Side-chain swaps in an antibody Fv against the S1 motif domain of bS1c

The target was the S1 motif domain of small ribosomal subunit protein bS1c from Porphyra purpurea: DSLLDVRIKGFNKGGMIVNLEGISGFVPNSHLNNFSKNTSSTNKFIKLKLLNVEEKSNNLILSHR

The starting Fv was: VH: QVQLVQSGAEVKKPGSSVKVSCKASGGTYSSQTTSWVRQAPGQGLEWMGWILKVIGRTNYAQKFQGRVIITADESSNTAYMELNSLKSEDTAVYYCAKLVYHNPDSSDYYNYQYSIIWGQGTMVTVSS VL: DIVLTQTPLSLPVSLGDQASISCRSSQSLVDDDGDTYLHWYLQKPGQSPKLLIYKVSNRASGVPDRFSGSGSGTDFTLKISRVEAEDLGVYFCSQSYSRQRLTFGAGTKLELK

Predicted structure:
């Protein structure tokens, strides 16, 4: 429920790739509400909400607002 | 400013357990990771383990595996380190440490300044 | 695990001297973001460690100009241009390249001759 401060690592066709203190995460396009993708945001931080954790990979699935 | 406040000093008998708390206060955000480090008198720093509180994920140094339990309470911004089966060699100052994210403005994304802050330390003395 | 090796372990000085402390890492601490995650701390007797320098060369808030850090991927140096009495204590390097698994140098005791 709380917002998490995560580092933007890049983008792919499906969304935004992020990292939370060493743990990989992903924000699907459908959850990138109003966010403009561009390379200038790489390595900057963004506040995201945790949606889910993929059990096998321990990857985080997050949402912007 | 975020501050880490630890529970008070404890004197314990061999074979018992100690649970040290570490509360983050003075700010609305801090890292999700809390590390625990100890320092025996006259010795260097020894990493014990960490917890990533948002998912409860822990990792312990091999030396403490089986004796240490690190937990977190998200609602109180408090992490705990419990060390079981205490021995005289466990006499040390126990510290919590966190990455602290300095607050930029309210934009959608921002530059981020990491720093590491330490709790004040908790002296645990294990003696008969 | 990333091993940090500090030299010297003890550094006797007179007030006003320049002091230099080295830290060598068993592997590069340069992350894919271009930053290098090596930090320096001072621990005075009876106190918790205090951050001096983060990411090789950046002074923490309130740290005097006499402290400077330098180095590259595996080899790092902390310098004190003019040692003052308040600078005495144990200095250690630390890495956060591995984020969750912090490691530390053994420390360098800066003490009066």
């Amino acid at each position: 429920d709380s917002l998490l401060d995560v580092r933007i690592k890049g983008f792919n066709k499906g969304g935004m790739i992020v990292n939370l203190e060493g743990i990989s995460g992903f924000v699907p396009n459908s959850h990138l509400n109003n966010f403009s993708k561009n390379t200038s945001s790489t390595n900057k931080f963004i506040k995201l909400k945790l949606l889910n954790v993929e059990e096998k990979s321990n990857n985080l699935i997050l949402s912007h607002r | 400013q975020v501050q880490l406040v630890q529970s008070g000093a404890e004197v314990k008998k061999p074979g018992s357990s100690v649970k040290v708390s570490c509360k983050a206060s003075g700010g609305t955000y801090s890292s999700q990771t809390t590390s625990w480090v100890r320092q025996a008198p006259g010795q260097g720093l020894e990493w014990m383990g960490w917890i990533l509180k948002v998912i409860g994920r822990t990792n312990y140094a091999q030396k403490f595996q089986g004796r240490v339990i690190i937990t977190a309470d998200e609602s109180s911004n408090t992490a705990y380190m419990e060390l079981n089966s205490l021995k005289s060699e466990d006499t040390a100052v126990y510290y919590c440490a966190k990455l602290v994210y300095h607050n930029p403005d309210s934009s959608d994304y921002y530059n981020y300044q990491y720093s590491i802050i330490w709790g004040q330390g908790t002296m645990v003395t294990v003696s008969s | 695990d990333i091993v940090l090796t500090q030299t010297p372990l003890s550094l006797p000085v007179s007030l006003g001297d320049q002091a230099s402390i080295s830290c060598r890492s068993s592997q590069s601490l340069v992350d894919d973001d271009g930053d290098t995650y090596l930090h320096w701390y001072l621990q005075k007797p009876g106190q918790s460690p205090k951050l001096l320098i983060y990411k090789v060369s950046n002074r923490a808030s309130g740290v005097p100009d006499r402290f400077s850090g330098s180095g590259s991927g595996t080899d790092f140096t902390l310098k004190i241009s003019r040692v003052e009495a308040e600078d005495l204590g144990v200095y250690f390097c630390s890495q956060s390249y591995s984020r969750q698994r912090l490691t530390f140098g053994a420390g360098t005791k800066l003490e009066l001759k």

Binder residues are marked heavy or light, and all others belong to the target. Numbering runs sequentially along each chain, without an antibody scheme. All structures, and every verdict on whether binding rose, fell or held, were computed rather than measured.

The site was mostly strand, with hydrophobic side chains set among charges. In the third heavy loop, heavy Tyr101, Tyr110, Tyr112 and Tyr114 gathered around Phe45, while heavy Tyr109 lay against Phe35, Ser41, Lys44 and Ile46. Heavy Gln32 and Thr33 hydrogen-bonded to Glu21, and heavy Leu52 and Val54 covered Ile23 and Leu4. Light Asp32 and Asp33 formed salt bridges with Lys9 and Arg7, respectively. Each candidate was built on and compared with the template, the best design up to that point.

The first candidate carried heavy Tyr29→Ser and light Gln100→Leu, and the predicted call was no difference. Heavy position 29 only grazed Asp5 and Lys47 either way. The leucine gave up a hydrogen bond to the Glu21 backbone, while heavy Ile55 settled against Val53 and Asn58.

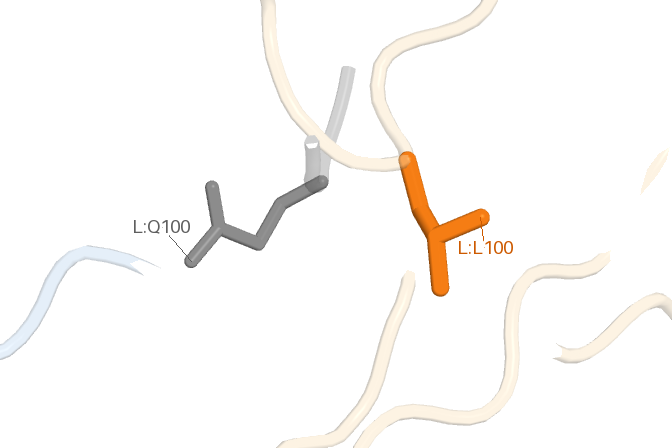
Light Gln100→Leu is overlaid on the new pose, old side chain gray and new orange, with no target residue (blue in close-ups) near enough to draw. Throughout, dashed lines are the polar contacts of just the one model drawn; the text counts only contacts that most of the models share.

What heavy Arg57→Lys and light Tyr37→Leu did, basically, was leave predicted binding as it was. Faint contacts with Ile23 and Asn58 disappeared, as did the tyrosine's hydrogen bond to Arg7. Light Asp35 picked up a salt bridge to Arg7, perhaps compensating.

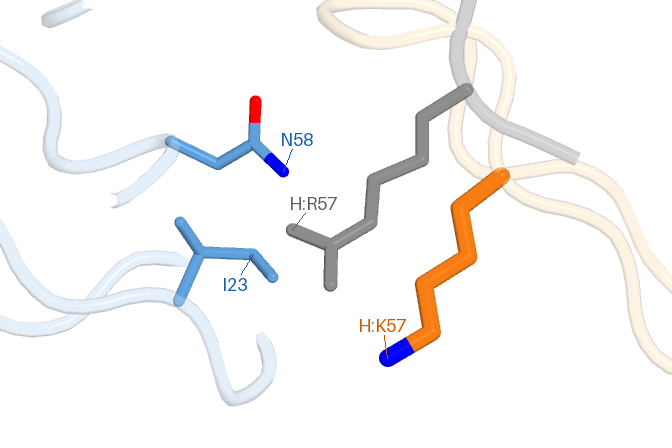
Heavy Arg57→Lys is shown with Ile23 and Asn58.

Within the binder, heavy Tyr101→His and heavy Tyr112→Val did not appreciably alter modelled affinity. Histidine merely brushed Asp5 and Glu21, losing the tyrosine's packing and its hydrogen bond to Glu21. Valine still reached Phe45, so that contact needed no ring.

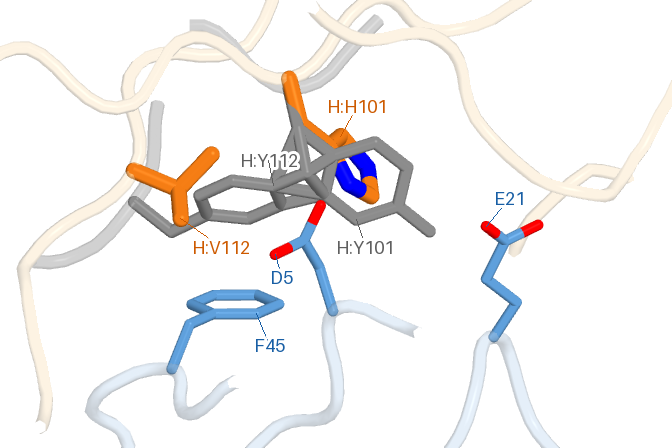
Heavy Tyr101→His and heavy Tyr112→Val appear with Asp5, Glu21 and Phe45.

For heavy Tyr29→His with heavy Tyr109→Trp, the computed call was a tie. Histidine hydrogen-bonded to Asp5 and Lys47, and tryptophan kept Phe35, Ser41 and Lys44 but lost Ile46. Exposed hydrogen bonds compete with water, which may be why the new ones brought no net benefit.

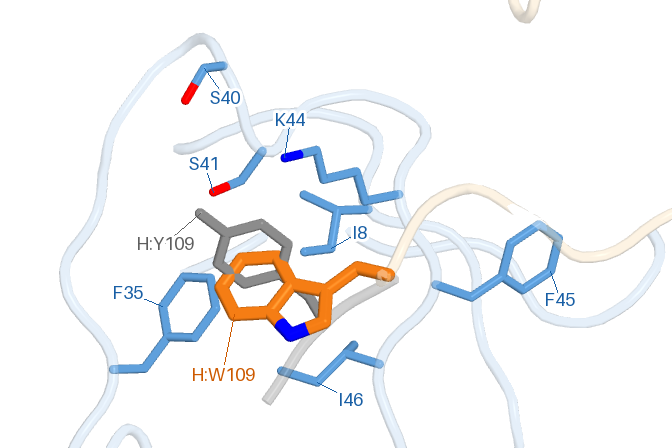
Heavy Tyr109→Trp is shown near Phe35, Ser41, Lys44 and Ile46.

What heavy Thr33→Asp and heavy Tyr112→Phe did was reduce predicted binding. The threonine had hydrogen-bonded to Glu21, and the tyrosine had rested on Phe45. This candidate could not be placed reliably, so its contacts were unknown. Repulsion between the new carboxylate and Glu21 was a plausible cause, though neither swap was tested alone.

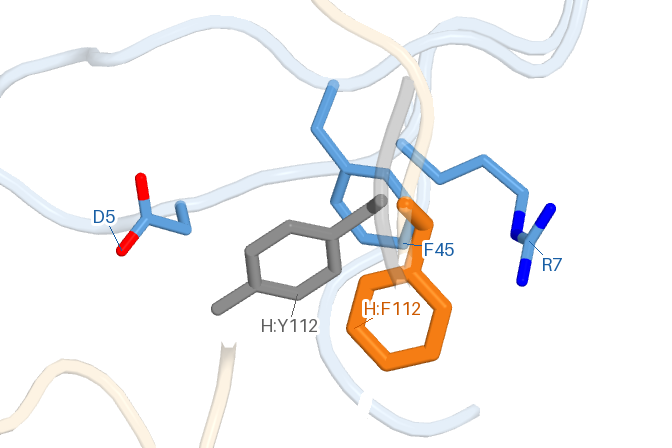
Heavy Tyr112→Phe appears with Asp5, Arg7 and Phe45.

The heavy Ser31→Ala and heavy Tyr101→Leu swaps left expected affinity about the same. Leucine held on to Phe45 alone, alanine made no lasting contact, and heavy Thr33 let go of Glu21. Heavy Gln32 found new hydrogen bonds to Glu21 and the Asp5 backbone, possibly covering the losses.

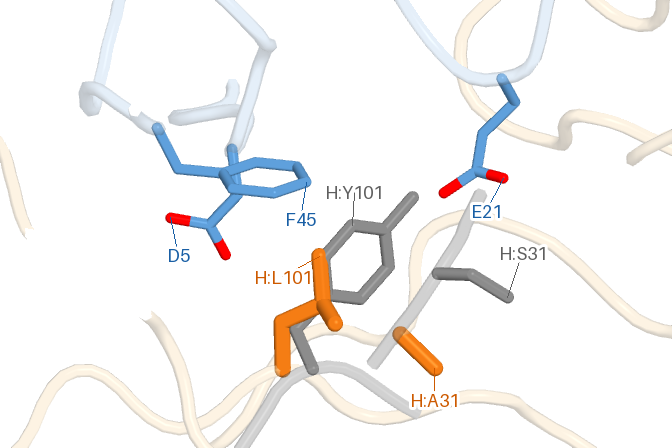
Heavy Tyr101→Leu and heavy Ser31→Ala are drawn with Asp5, Glu21 and Phe45.

Heavy Arg57→Thr with heavy Tyr109→Leu drew a predicted call of no difference. Threonine stayed marginal, just brushing Asn58. Leucine preserved the packing against Phe35, Lys44 and Ile46, suggesting that an aliphatic side chain could serve this patch too.

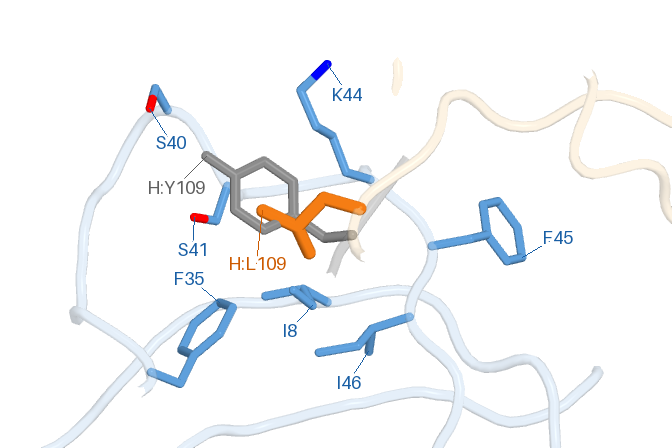
Heavy Tyr109→Leu is shown near Phe35, Lys44 and Ile46.

What heavy Ser31→Leu and light Asp32→Tyr did was cut predicted binding sharply. The serine had skimmed Glu21, the aspartate had paired with Lys9, and no trustworthy pose emerged for their replacements. Lost charge pairing or added bulk at either position could have been responsible.

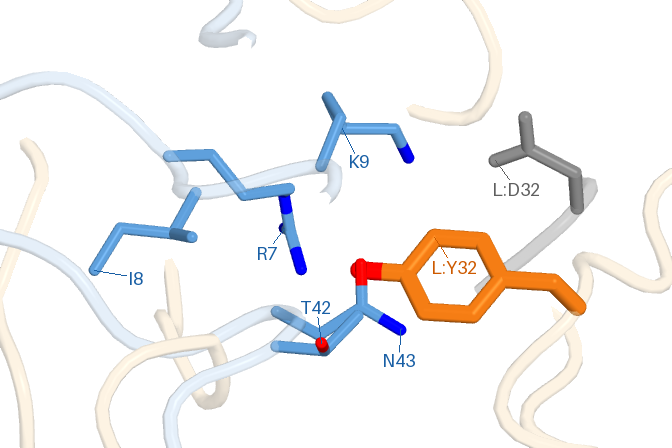
Light Asp32→Tyr is laid onto the template's pose near Arg7, Lys9 and Asn43.

Within the heavy chain, Ser31→Asp and Thr33→Gly did not noticeably shift computed affinity. Glycine lost the hydrogen bonds to Glu21, aspartate only grazed Leu4, and heavy Ser30 gained a bond to Asp5. The threonine thus looked dispensable, so any harm from the earlier heavy Thr33→Asp more likely came from adding an acid.

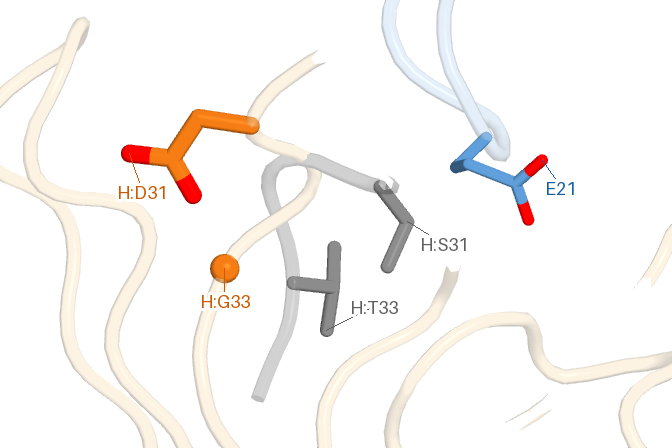
Heavy Thr33→Gly and heavy Ser31→Asp appear with Glu21.

For heavy Arg57→Lys with heavy Tyr114→Leu, the modelled call was no difference. Lysine skirted Ile23 and Asn58 as arginine had. Leucine fell away from Phe45, which the other tyrosines probably covered well enough.

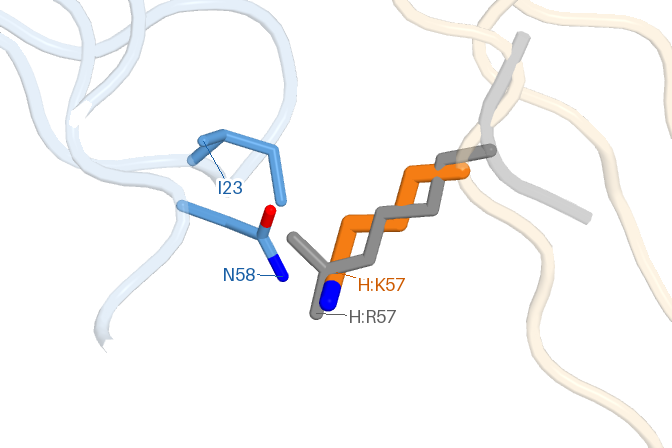
Heavy Arg57→Lys is drawn beside Ile23 and Asn58.

Heavy Tyr109→Phe and light Arg99→Phe basically left predicted binding where it stood. Heavy Phe109 kept Ser41 but traded the tyrosine's other partners for Ile8. The light swap removed a positive charge near Arg7 but loosened contact with Glu21, and those effects may have cancelled.

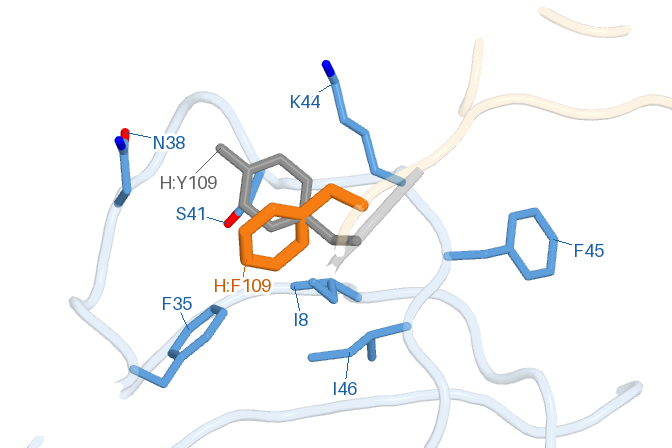
Heavy Tyr109→Phe is shown near Ile8, Phe35 and Ser41.

Within the binder, heavy Tyr114→Phe and light Asp32→Tyr decreased modelled affinity. The old residues had engaged Phe45 and Lys9, respectively, and the new pose was too uncertain to read. Since heavy position 114 had tolerated leucine, and both candidates carrying light Tyr32 had suffered, suspicion fell on replacing that small acid with a ring.

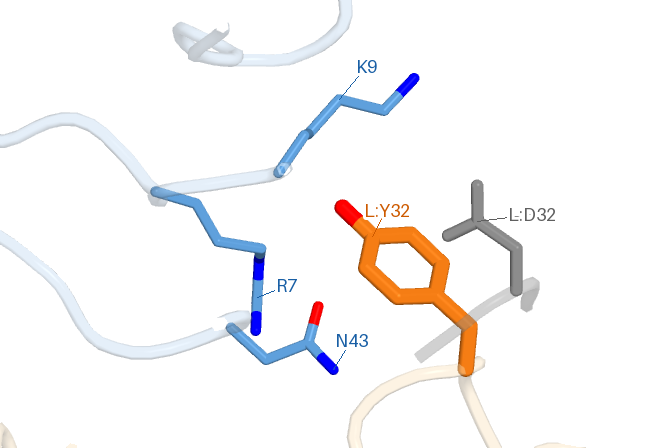
Light Asp32→Tyr appears with Arg7, Lys9 and Asn43.

On heavy Asn103→Pro with heavy Tyr114→Asp, the computed call was a draw. Heavy position 103 had no stable contact before or after. Aspartate abandoned Phe45, again suggesting that heavy Tyr114 contributed little.

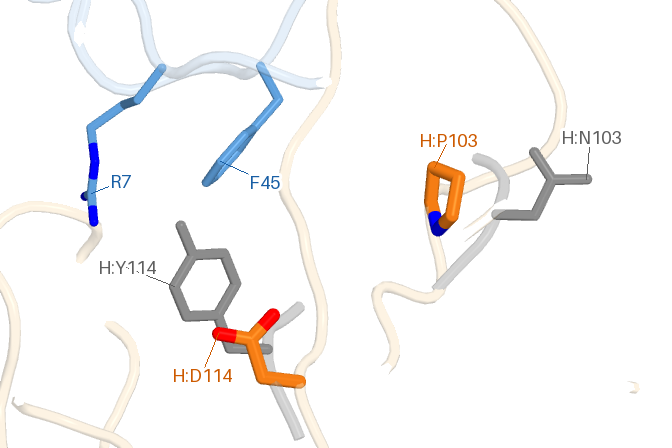
Heavy Tyr114→Asp and heavy Asn103→Pro are drawn with Arg7 and Phe45.

What heavy Leu52→Ile and heavy Asn111→Asp did was boost predicted binding. Isoleucine sat against Ile23 just as leucine had. The asparagine had scarcely reached Lys44, whereas aspartate, similar in shape but charged, formed a salt bridge with it. That bridge was an attractive explanation, although the swaps were not separated. Both went forward into the new template.

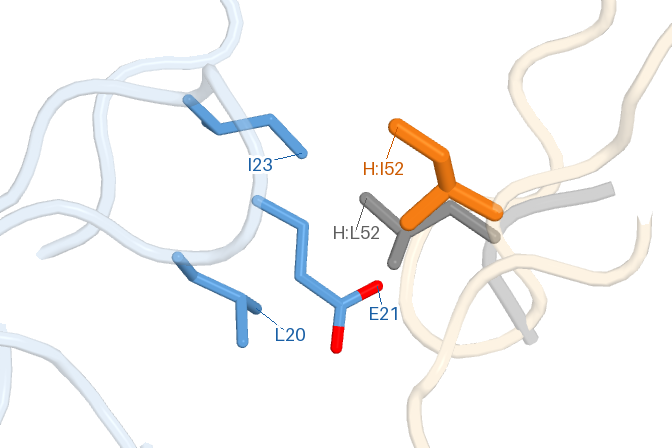
Heavy Leu52→Ile is shown with Leu20, Glu21 and Ile23.

In that template, heavy Val100→Ile and light Gln100→Asn lowered expected affinity. Neither position touched the target consistently before or after, so the contacts offered no explanation. Neither swap was kept.

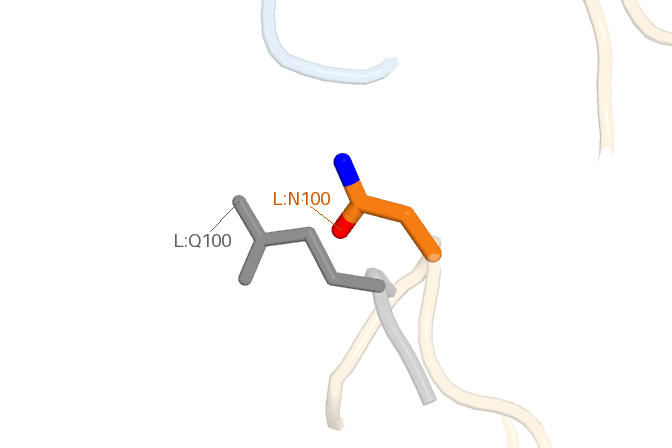
Light Gln100→Asn is overlaid on the new pose, with no target residue close enough to draw.

For heavy Ser30→Arg with light Lys55→Asp, the predicted call was far better. Neither old residue had held the target. The long arginine formed a salt bridge with Asp5, hydrogen-bonded to the Leu3 backbone and lay against Lys47 despite their like charges. Light Asp55 only grazed Arg7, but reversing a positive charge there may have suited that basic patch.

Elsewhere, heavy Tyr101 and Tyr112 gained hydrogen bonds to the backbones of Asp5 and Asn43, while light Asp32 and Asp33 lost their respective bridges to Lys9 and Arg7. The credit could not be divided between the swaps, and both entered the template.

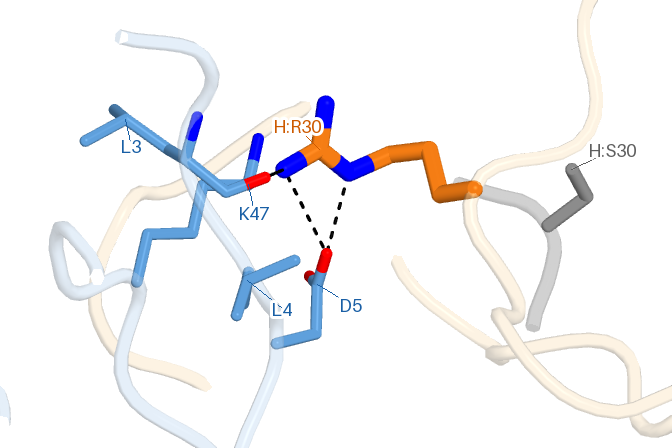
Heavy Ser30→Arg appears with Leu3, Leu4, Asp5 and Lys47.

What heavy Ile52→Val and light Asp31→Ser did, basically, was leave computed binding unchanged, so the template stood. Valine still covered Ile23. Lys9 lost its salt bridge to light Asp31 and its hydrogen bond to light Tyr37, but the neighbouring light Asp33 and Asp35, which also paired with it in the template, may have sufficed.

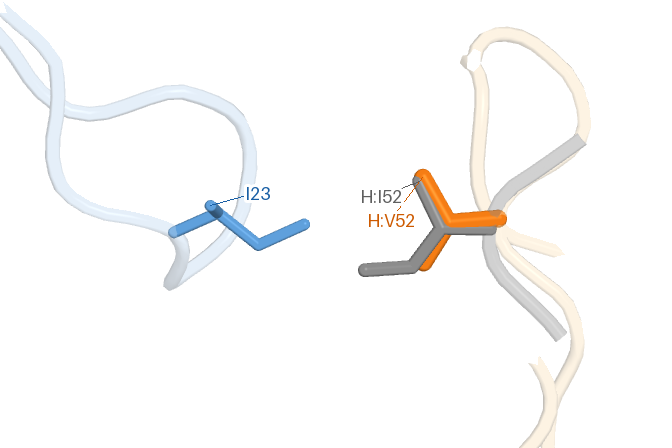
Heavy Ile52→Val is drawn beside Ile23.

The best design overall, predicted to bind far better than the start, carried heavy Ser30→Arg, heavy Leu52→Ile, heavy Asn111→Asp and light Lys55→Asp: VH: QVQLVQSGAEVKKPGSSVKVSCKASGGTYRSQTTSWVRQAPGQGLEWMGWIIKVIGRTNYAQKFQGRVIITADESSNTAYMELNSLKSEDTAVYYCAKLVYHNPDSSDYYDYQYSIIWGQGTMVTVSS VL: DIVLTQTPLSLPVSLGDQASISCRSSQSLVDDDGDTYLHWYLQKPGQSPKLLIYDVSNRASGVPDRFSGSGSGTDFTLKISRVEAEDLGVYFCSQSYSRQRLTFGAGTKLELK

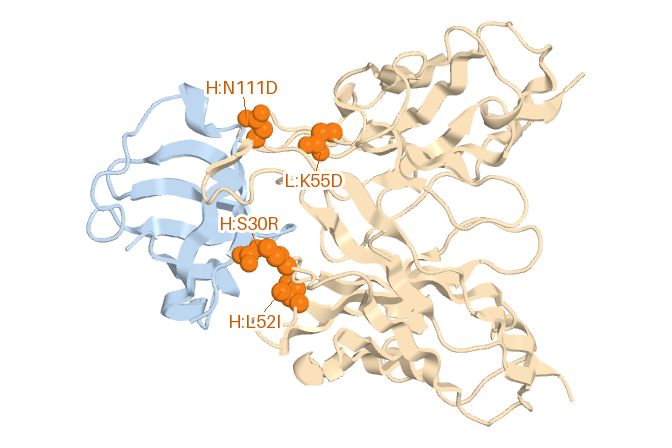
The final complex shows the target in pale blue and the binder in pale orange, with side chains changed from the start as orange spheres.

This interface was modelled with confidence, and the predictions favored a hydrophobic centre ringed by complementary charges. Heavy Tyr101, Tyr110 and Tyr112 covered Phe45, heavy Tyr109 lay against Phe35 and Ile46, and heavy Asp108, Tyr110 and Tyr112 paired backbone to backbone with Lys47, Phe45 and Asn43. Heavy Gln32 and Thr33 held Glu21. Heavy position 109 accepted several large hydrophobic side chains, and heavy position 52 took leucine, isoleucine or valine against Ile23, while heavy positions 29, 57 and 114 were permissive.

The predicted gains came with paired swaps that put arginine at heavy 30 against Asp5, aspartate at heavy 111 against Lys44, and aspartate at light 55 near Arg7, alongside an acidic first light loop facing Arg7 and Lys9. Judging likewise from pairs, the predictions argued against tyrosine at light 32, especially with leucine at heavy 31, against aspartate at heavy 33 beside Glu21, and against combining heavy Ile100 with light Asn100.